# Fitting a nanobody to Ta1429

A tyrosine on a β-strand, beside a helix bearing charged side chains, marks this site on the UPF0159 protein Ta1429 from Thermoplasma acidophilum.

Target sequence: EKVRLIKYSNEREEMQKVLALLMYPFAEDASGIISRIKAMELSEASAILERIRDLRKNRRMKVGRPFEAVNYVFEVTTNYGAFRDLQRHRFLSIVRKPLTVSYGFDVPPIIAKMPDLSEEYAEAMKDAERVYRIIKERYGAWIAQYAVPFAYRYPVVFTTNLAEATYFIELRSTPQAHFDLRDIAIRMYNEIKSVHPSLAGIIKFV

Starting nanobody: QVQLVESGGALVQPGGSLRLSCAASGFTFSSYAMRWYRQAPGKEREWVAGITGDSGLTSYEDSVEGRFTISRDDARNTVYLQMNSLKPEDTAVYYCAADYYEGNTIYVSDYWGQGTQVTVSS

In silico complex, binder last:
Amino acid sequence: EKVRLIKYSNEREEMQKVLALLMYPFAEDASGIISRIKAMELSEASAILERIRDLRKNRRMKVGRPFEAVNYVFEVTTNYGAFRDLQRHRFLSIVRKPLTVSYGFDVPPIIAKMPDLSEEYAEAMKDAERVYRIIKERYGAWIAQYAVPFAYRYPVVFTTNLAEATYFIELRSTPQAHFDLRDIAIRMYNEIKSVHPSLAGIIKFV
Amino acid sequence: QVQLVESGGALVQPGGSLRLSCAASGFTFSSYAMRWYRQAPGKEREWVAGITGDSGLTSYEDSVEGRFTISRDDARNTVYLQMNSLKPEDTAVYYCAADYYEGNTIYVSDYWGQGTQVTVSS
């Protein structure tokens, strides 16, 4: 699966944290705010989040630091070229494996339309796989990864937060974005929406 | 052991309705988020609908919103997907999934059953 949500937290609890952090600058003490928010009905909490959503008039208006309190762990399997672009976004922690031939490779759309060139491309990838396996057997996986072409996929596990995920998704989901990153962004959005329907509303410009 | 069994798939004509069921066992159902996915031939599995555990909030993929309704019956440990105004593009194997609690952390299940086939054609 190209984008997999691995871990998240209960939405009601995450909404309460976000609201507490949003309201703290206007309160005399934190315990009073926490008590009020815990007593708040879910519909009232959702309405506040919708107002925050409505105040964002364009993609350049960030969601604010309180949304950094909502964390997710994702696994993304994509080609190395797309991964290099993904790394430009601030993710809190990235765990990666050595590059390998085990996850297959991507064929660029322009090559896929040309049968003779597509066949030559596949043959070049198979030659690279053969070289990779020889080197891995003799010298191990870390050295063998230098034989892996950029078209090959590999999985990366990372932790992100809702503020950073909102920025990434809104930047990369546009029709003008490279199709690999756009696909990842839309899949991340759908994963967040599936588990955090109220909080996902803050992701406005999809 | 967690077990999820999907049922209710059938052949229907366009515009028709179906109700899918997912029976769950091996965990405390009421605390768990439940989700429906589908996989059409030659396509990747895609999310369709979700329902949260403790608050019952629902969410839908854009193409099914307004036509599909997810619901849960915690007493029967069952989640449902009511599918109305069915279209040929809704043809797929439908799967349910449950996420598991460990402390305050919720883990997304990568556990898949056999699913239930929905076919929409004349």

All structures and outcomes here come from computation, not experiment. Numbering is sequential along each chain, rather than by an antibody scheme. Each mutant is built on, and compared with, the best design so far, called the template.

## 1. A33Y

A33 in CDR1 only grazes target Y8. Would A33Y disrupt binding?

Yes, predicted binding weakens. Y33 lies against target Y8 and V195 and hydrogen-bonds to the backbone of target E11. These added contacts do not explain the loss, though the ring may be too bulky here.

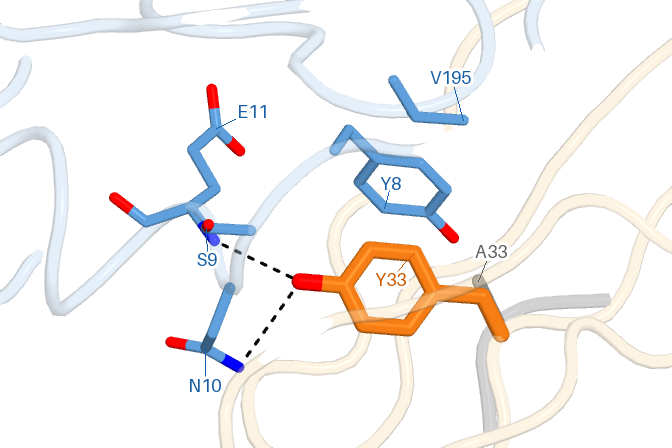
A33Y near target Y8, E11 and V195, with the old side chain gray, the new one orange and target residues blue. Each close-up shows one of several predicted models, with close polar atoms joined by dashes; a bond that most other predictions lack is treated as absent in the text.

## 2. S59F/T105Q/Y107D

S59 in CDR2 hydrogen-bonds to the backbone of target K193, while T105 and Y107 in CDR3 rest against target K7. Is the binder improved by S59F/T105Q/Y107D?

It appears not; computed binding worsens sharply. No reliable pose emerges. Phenylalanine cannot make serine's side-chain hydrogen bond, a possible cause, but the three changes cannot be separated.

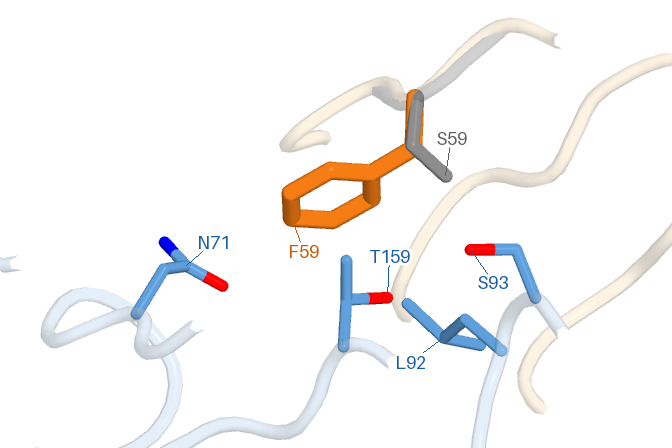
S59F near target N71, L92, S93 and T159, with the old binder laid onto the new pose.

## 3. A33T/Y100T/T105Y

Binder A33 brushes target Y8, binder Y100 has no steady partner, and binder T105 touches target K7. Is A33T/Y100T/T105Y a stronger binder than the template?

Yes, it is predicted to be stronger and becomes the template. T33 grazes target Y8 and S194, T100 stays unpartnered, and Y105 keeps the K7 contact. Elsewhere, binder R35 and Y37 gain hydrogen bonds to target S194 and E191, respectively. Binder R45 gains a salt bridge to target E1, while binder E44 loses one to target R187. The benefit may come from this resettling.

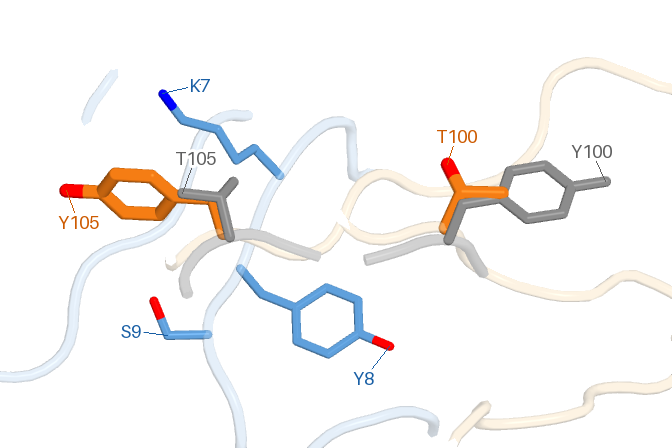
T105Y and Y100T, shown with target K7, Y8 and S9.

## 4. Y107E

Binder Y107 leans on target K7. Would the Y107E mutant bind less well than the template?

No, it is expected to bind about as well, and the template stays. E107 keeps the packing and adds a salt bridge to K7. Exposed charge pairs often gain little over contact with water, which may apply here.

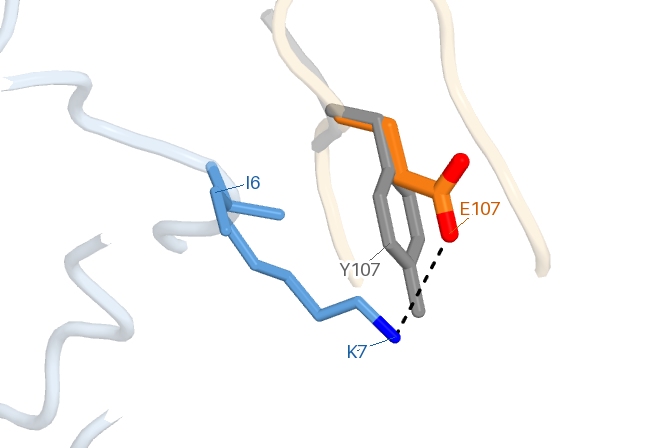
Y107E beside target I6 and K7.

## 5. E65K

Framework E65 just reaches target K193. Would E65K disrupt binding?

No, modelled binding looks undisturbed, and the change is not kept. K65 has no lasting target contact, so the position probably lies too far out for its charge to matter.

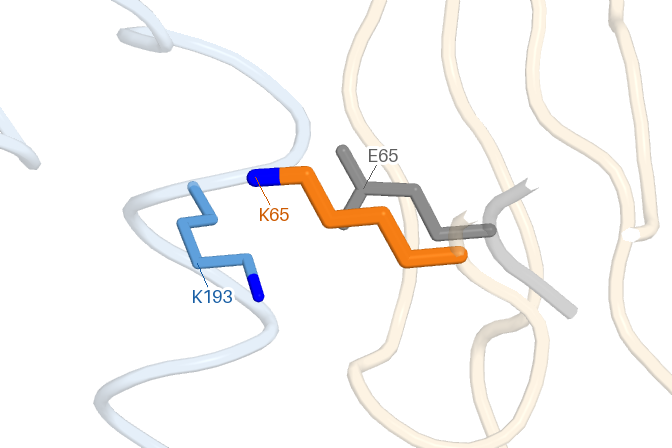
E65K, shown with target K193.

## 6. A97T/E102K/Y105T

In CDR3, A97 and E102 make no steady target contact, and Y105 rests on target K7. Is the binder improved by A97T/E102K/Y105T?

It appears so, with a large predicted gain, and this becomes the template. T105 still touches K7, and binder N104 gains a hydrogen bond to target E13. Neither T97 nor K102 engages the target. The contacts explain little, so an effect on loop shape is plausible.

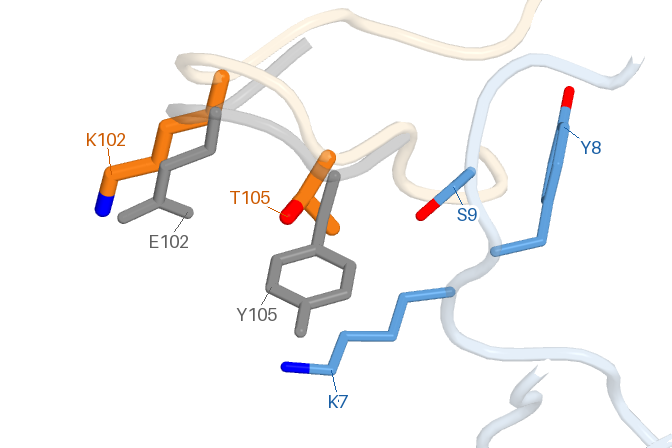
Y105T and E102K, shown with target K7, Y8 and S9.

## 7. T97A/A98T/T100Y

Binder T97, A98 and T100 all lack a stable target partner. Is T97A/A98T/T100Y a stronger binder than the template?

No, it is computed to be far weaker. The new residues also lack partners, but target E191 loses its salt bridge with binder R35 and its hydrogen bond with binder Y37. Changes near the base of CDR3 may shift how these neighbours meet the helix.

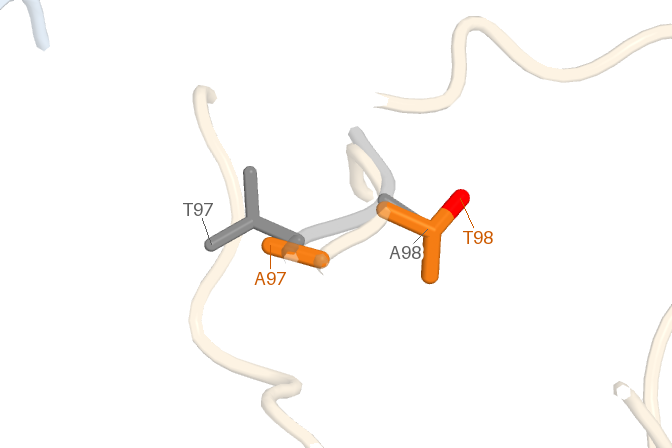
T97A and A98T, with no target residue near enough to draw.

## 8. T97A/T100Y/T105V

Of these three binder threonines, only T105 steadily touches the target, at K7. Would T97A/T100Y/T105V bind less well than the template?

Yes, less well in the prediction. V105 keeps the K7 contact, but binder R35 no longer nestles against target S194, and binder N104 loses its hydrogen bond. T97A and T100Y recur from mutant 7, making both suspects.

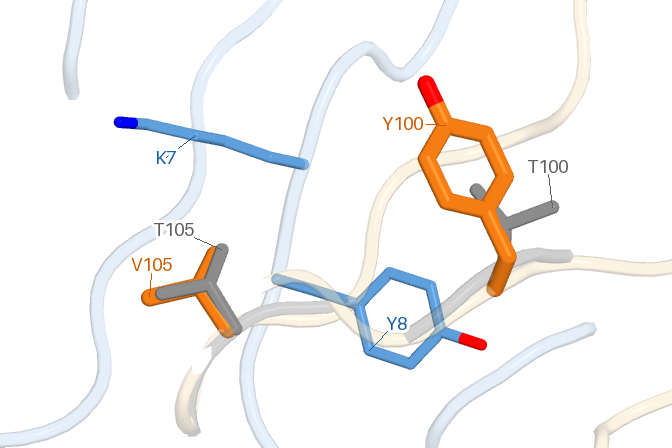
T105V and T100Y, shown with target K7 and Y8.

## 9. A98K/T100Y/T105E

Binder A98 and T100 have no regular target contact, while T105 meets target K7. Would A98K/T100Y/T105E disrupt binding?

No, predicted binding holds level, and the template stays. E105 adds a salt bridge to K7, while K98 and Y100 find no partner. Y100 seems tolerable, unless the other changes mask a cost.

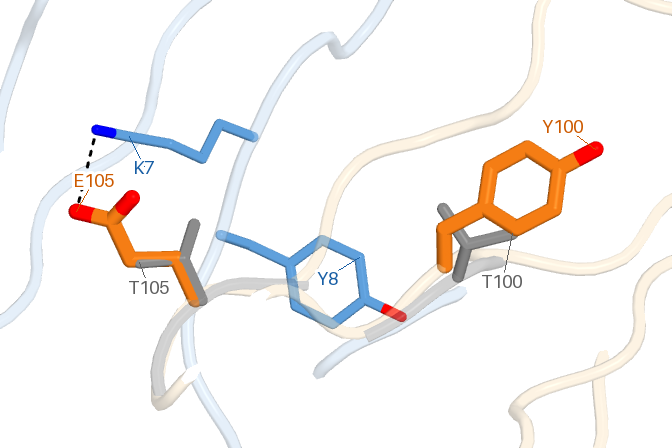
T105E and T100Y, shown with target K7 and Y8.

## 10. A98K

Binder A98 does not consistently touch the target. Is the binder improved by A98K alone?

It appears not; computed binding is about the same, so alanine stays. K98 also lacks a target partner, and contacts shift elsewhere to no net effect. Its side chain may point away from the interface.

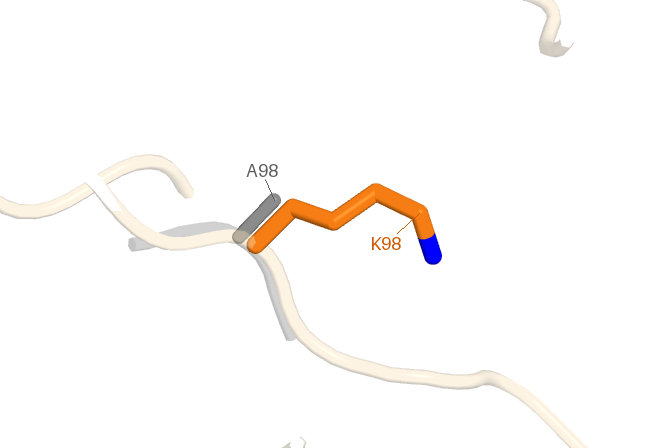
A98K, with no target residue near enough to draw.

## 11. T105E/V108T

Binder T105 touches target K7. Binder V108 sits against target L5, I6 and Y8, pairing backbones with I6. Is T105E/V108T a stronger binder than the template?

Yes, slightly stronger as modelled, and it becomes the template. E105 forms a salt bridge with K7. T108, shaped much like valine, keeps the backbone pairing and the L5 and Y8 packing, and adds a hydrogen bond to the L5 backbone. Either new polar contact could contribute.

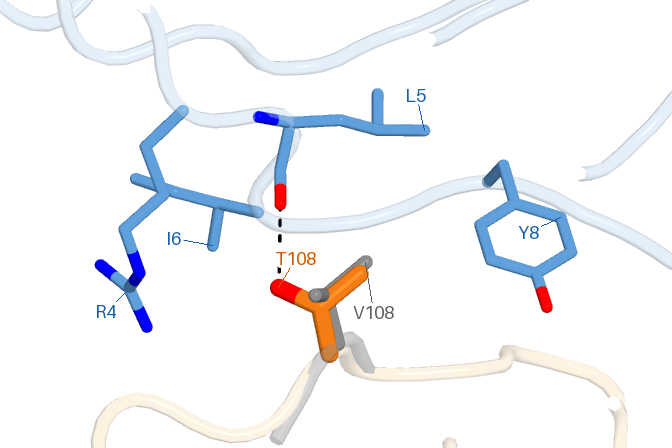
V108T beside target R4, L5, I6 and Y8.

## 12. T100Y/E105T/T108V

Binder T100 is unpartnered, E105 pairs with target K7, and T108 hydrogen-bonds to target L5. Would T100Y/E105T/T108V bind less well than the template?

Yes, it is expected to bind slightly less well. Packing remains, but the salt bridge and the L5 bond disappear. Undoing mutant 11 could account for the dip, suggesting that Y100 costs little.

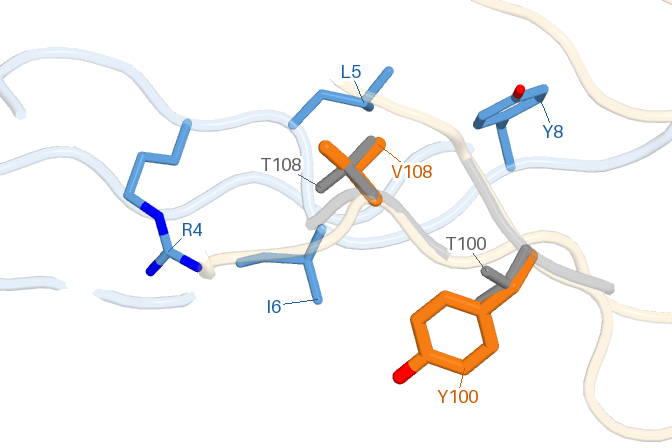
T108V and T100Y, shown with target R4, L5, I6 and Y8.

## 13. T97A/E105V/T108V

Binder T97 has no steady target contact, whereas E105 and T108 make polar contacts with target K7 and L5. Would T97A/E105V/T108V disrupt binding?

Yes, predicted binding falls steeply. The valines pack without those polar contacts, and binder Y37 and R45 lose contacts with target E191 and R187. Every mutant carrying T97A fares worse, suggesting that T97 supports the interface indirectly, although it is never changed alone.

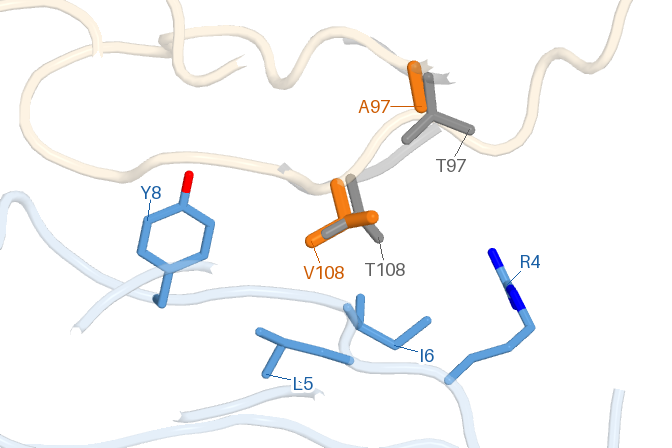
T108V and T97A, shown with target R4, L5, I6 and Y8.

## 14. R35H

R35 in CDR1 forms a salt bridge with target E191, hydrogen-bonds to target S194 and lies against target V195. Is the R35H mutant a stronger binder than the template?

No, it is predicted to be far weaker. No dependable pose is found. Histidine is shorter and mostly neutral, so it probably cannot replace arginine's reach and charge.

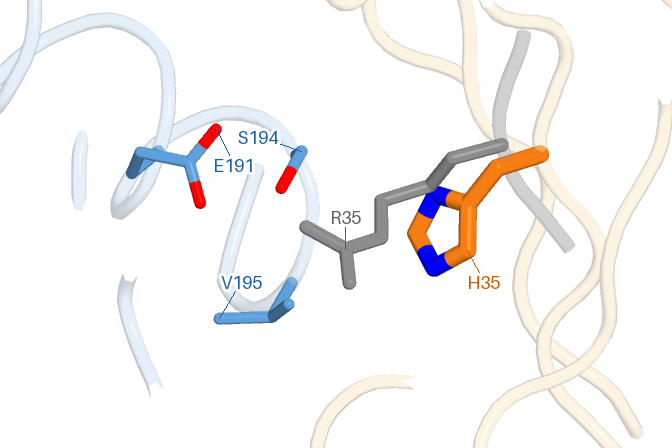
R35H, shown with target E191, S194 and V195.

## What the target wants

The best design is mutant 11, which differs from the start by A33T/A97T/Y100T/E102K/T105E/V108T and is predicted to bind far better.

Final nanobody: QVQLVESGGALVQPGGSLRLSCAASGFTFSSYTMRWYRQAPGKEREWVAGITGDSGLTSYEDSVEGRFTISRDDARNTVYLQMNSLKPEDTAVYYCTADTYKGNEIYTSDYWGQGTQVTVSS

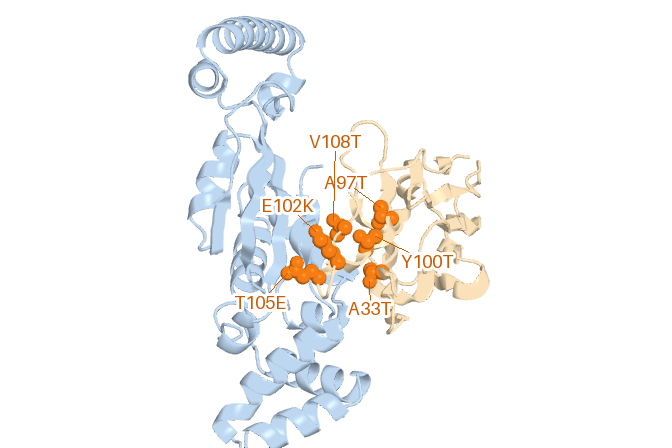
The final complex, with the target pale blue, the binder pale orange and side chains that differ from the start as orange spheres.

At the target helix, the predictions favor a long, positive side chain at binder position 35, facing target E191 alongside the hydrogen-bonding binder Y37. Binder W47 supplies aromatic packing, binder S59 bonds to the helix backbone, and the acidic binder E46 and D62 meet target R187 and K193.

At the target strand, they favor backbone pairing through binder I106 and T108, with a slight preference for glutamate at 105 together with threonine at 108. Binder position 107 accepts tyrosine or glutamate. Away from direct contact, threonine at binder position 97 appears worth keeping, while lysine at 65 or 98 adds nothing.

The predictions argue against histidine at binder position 35, a bulky tyrosine at 33 and the S59F/T105Q/Y107D combination. They also caution against assuming that an added contact makes a better design.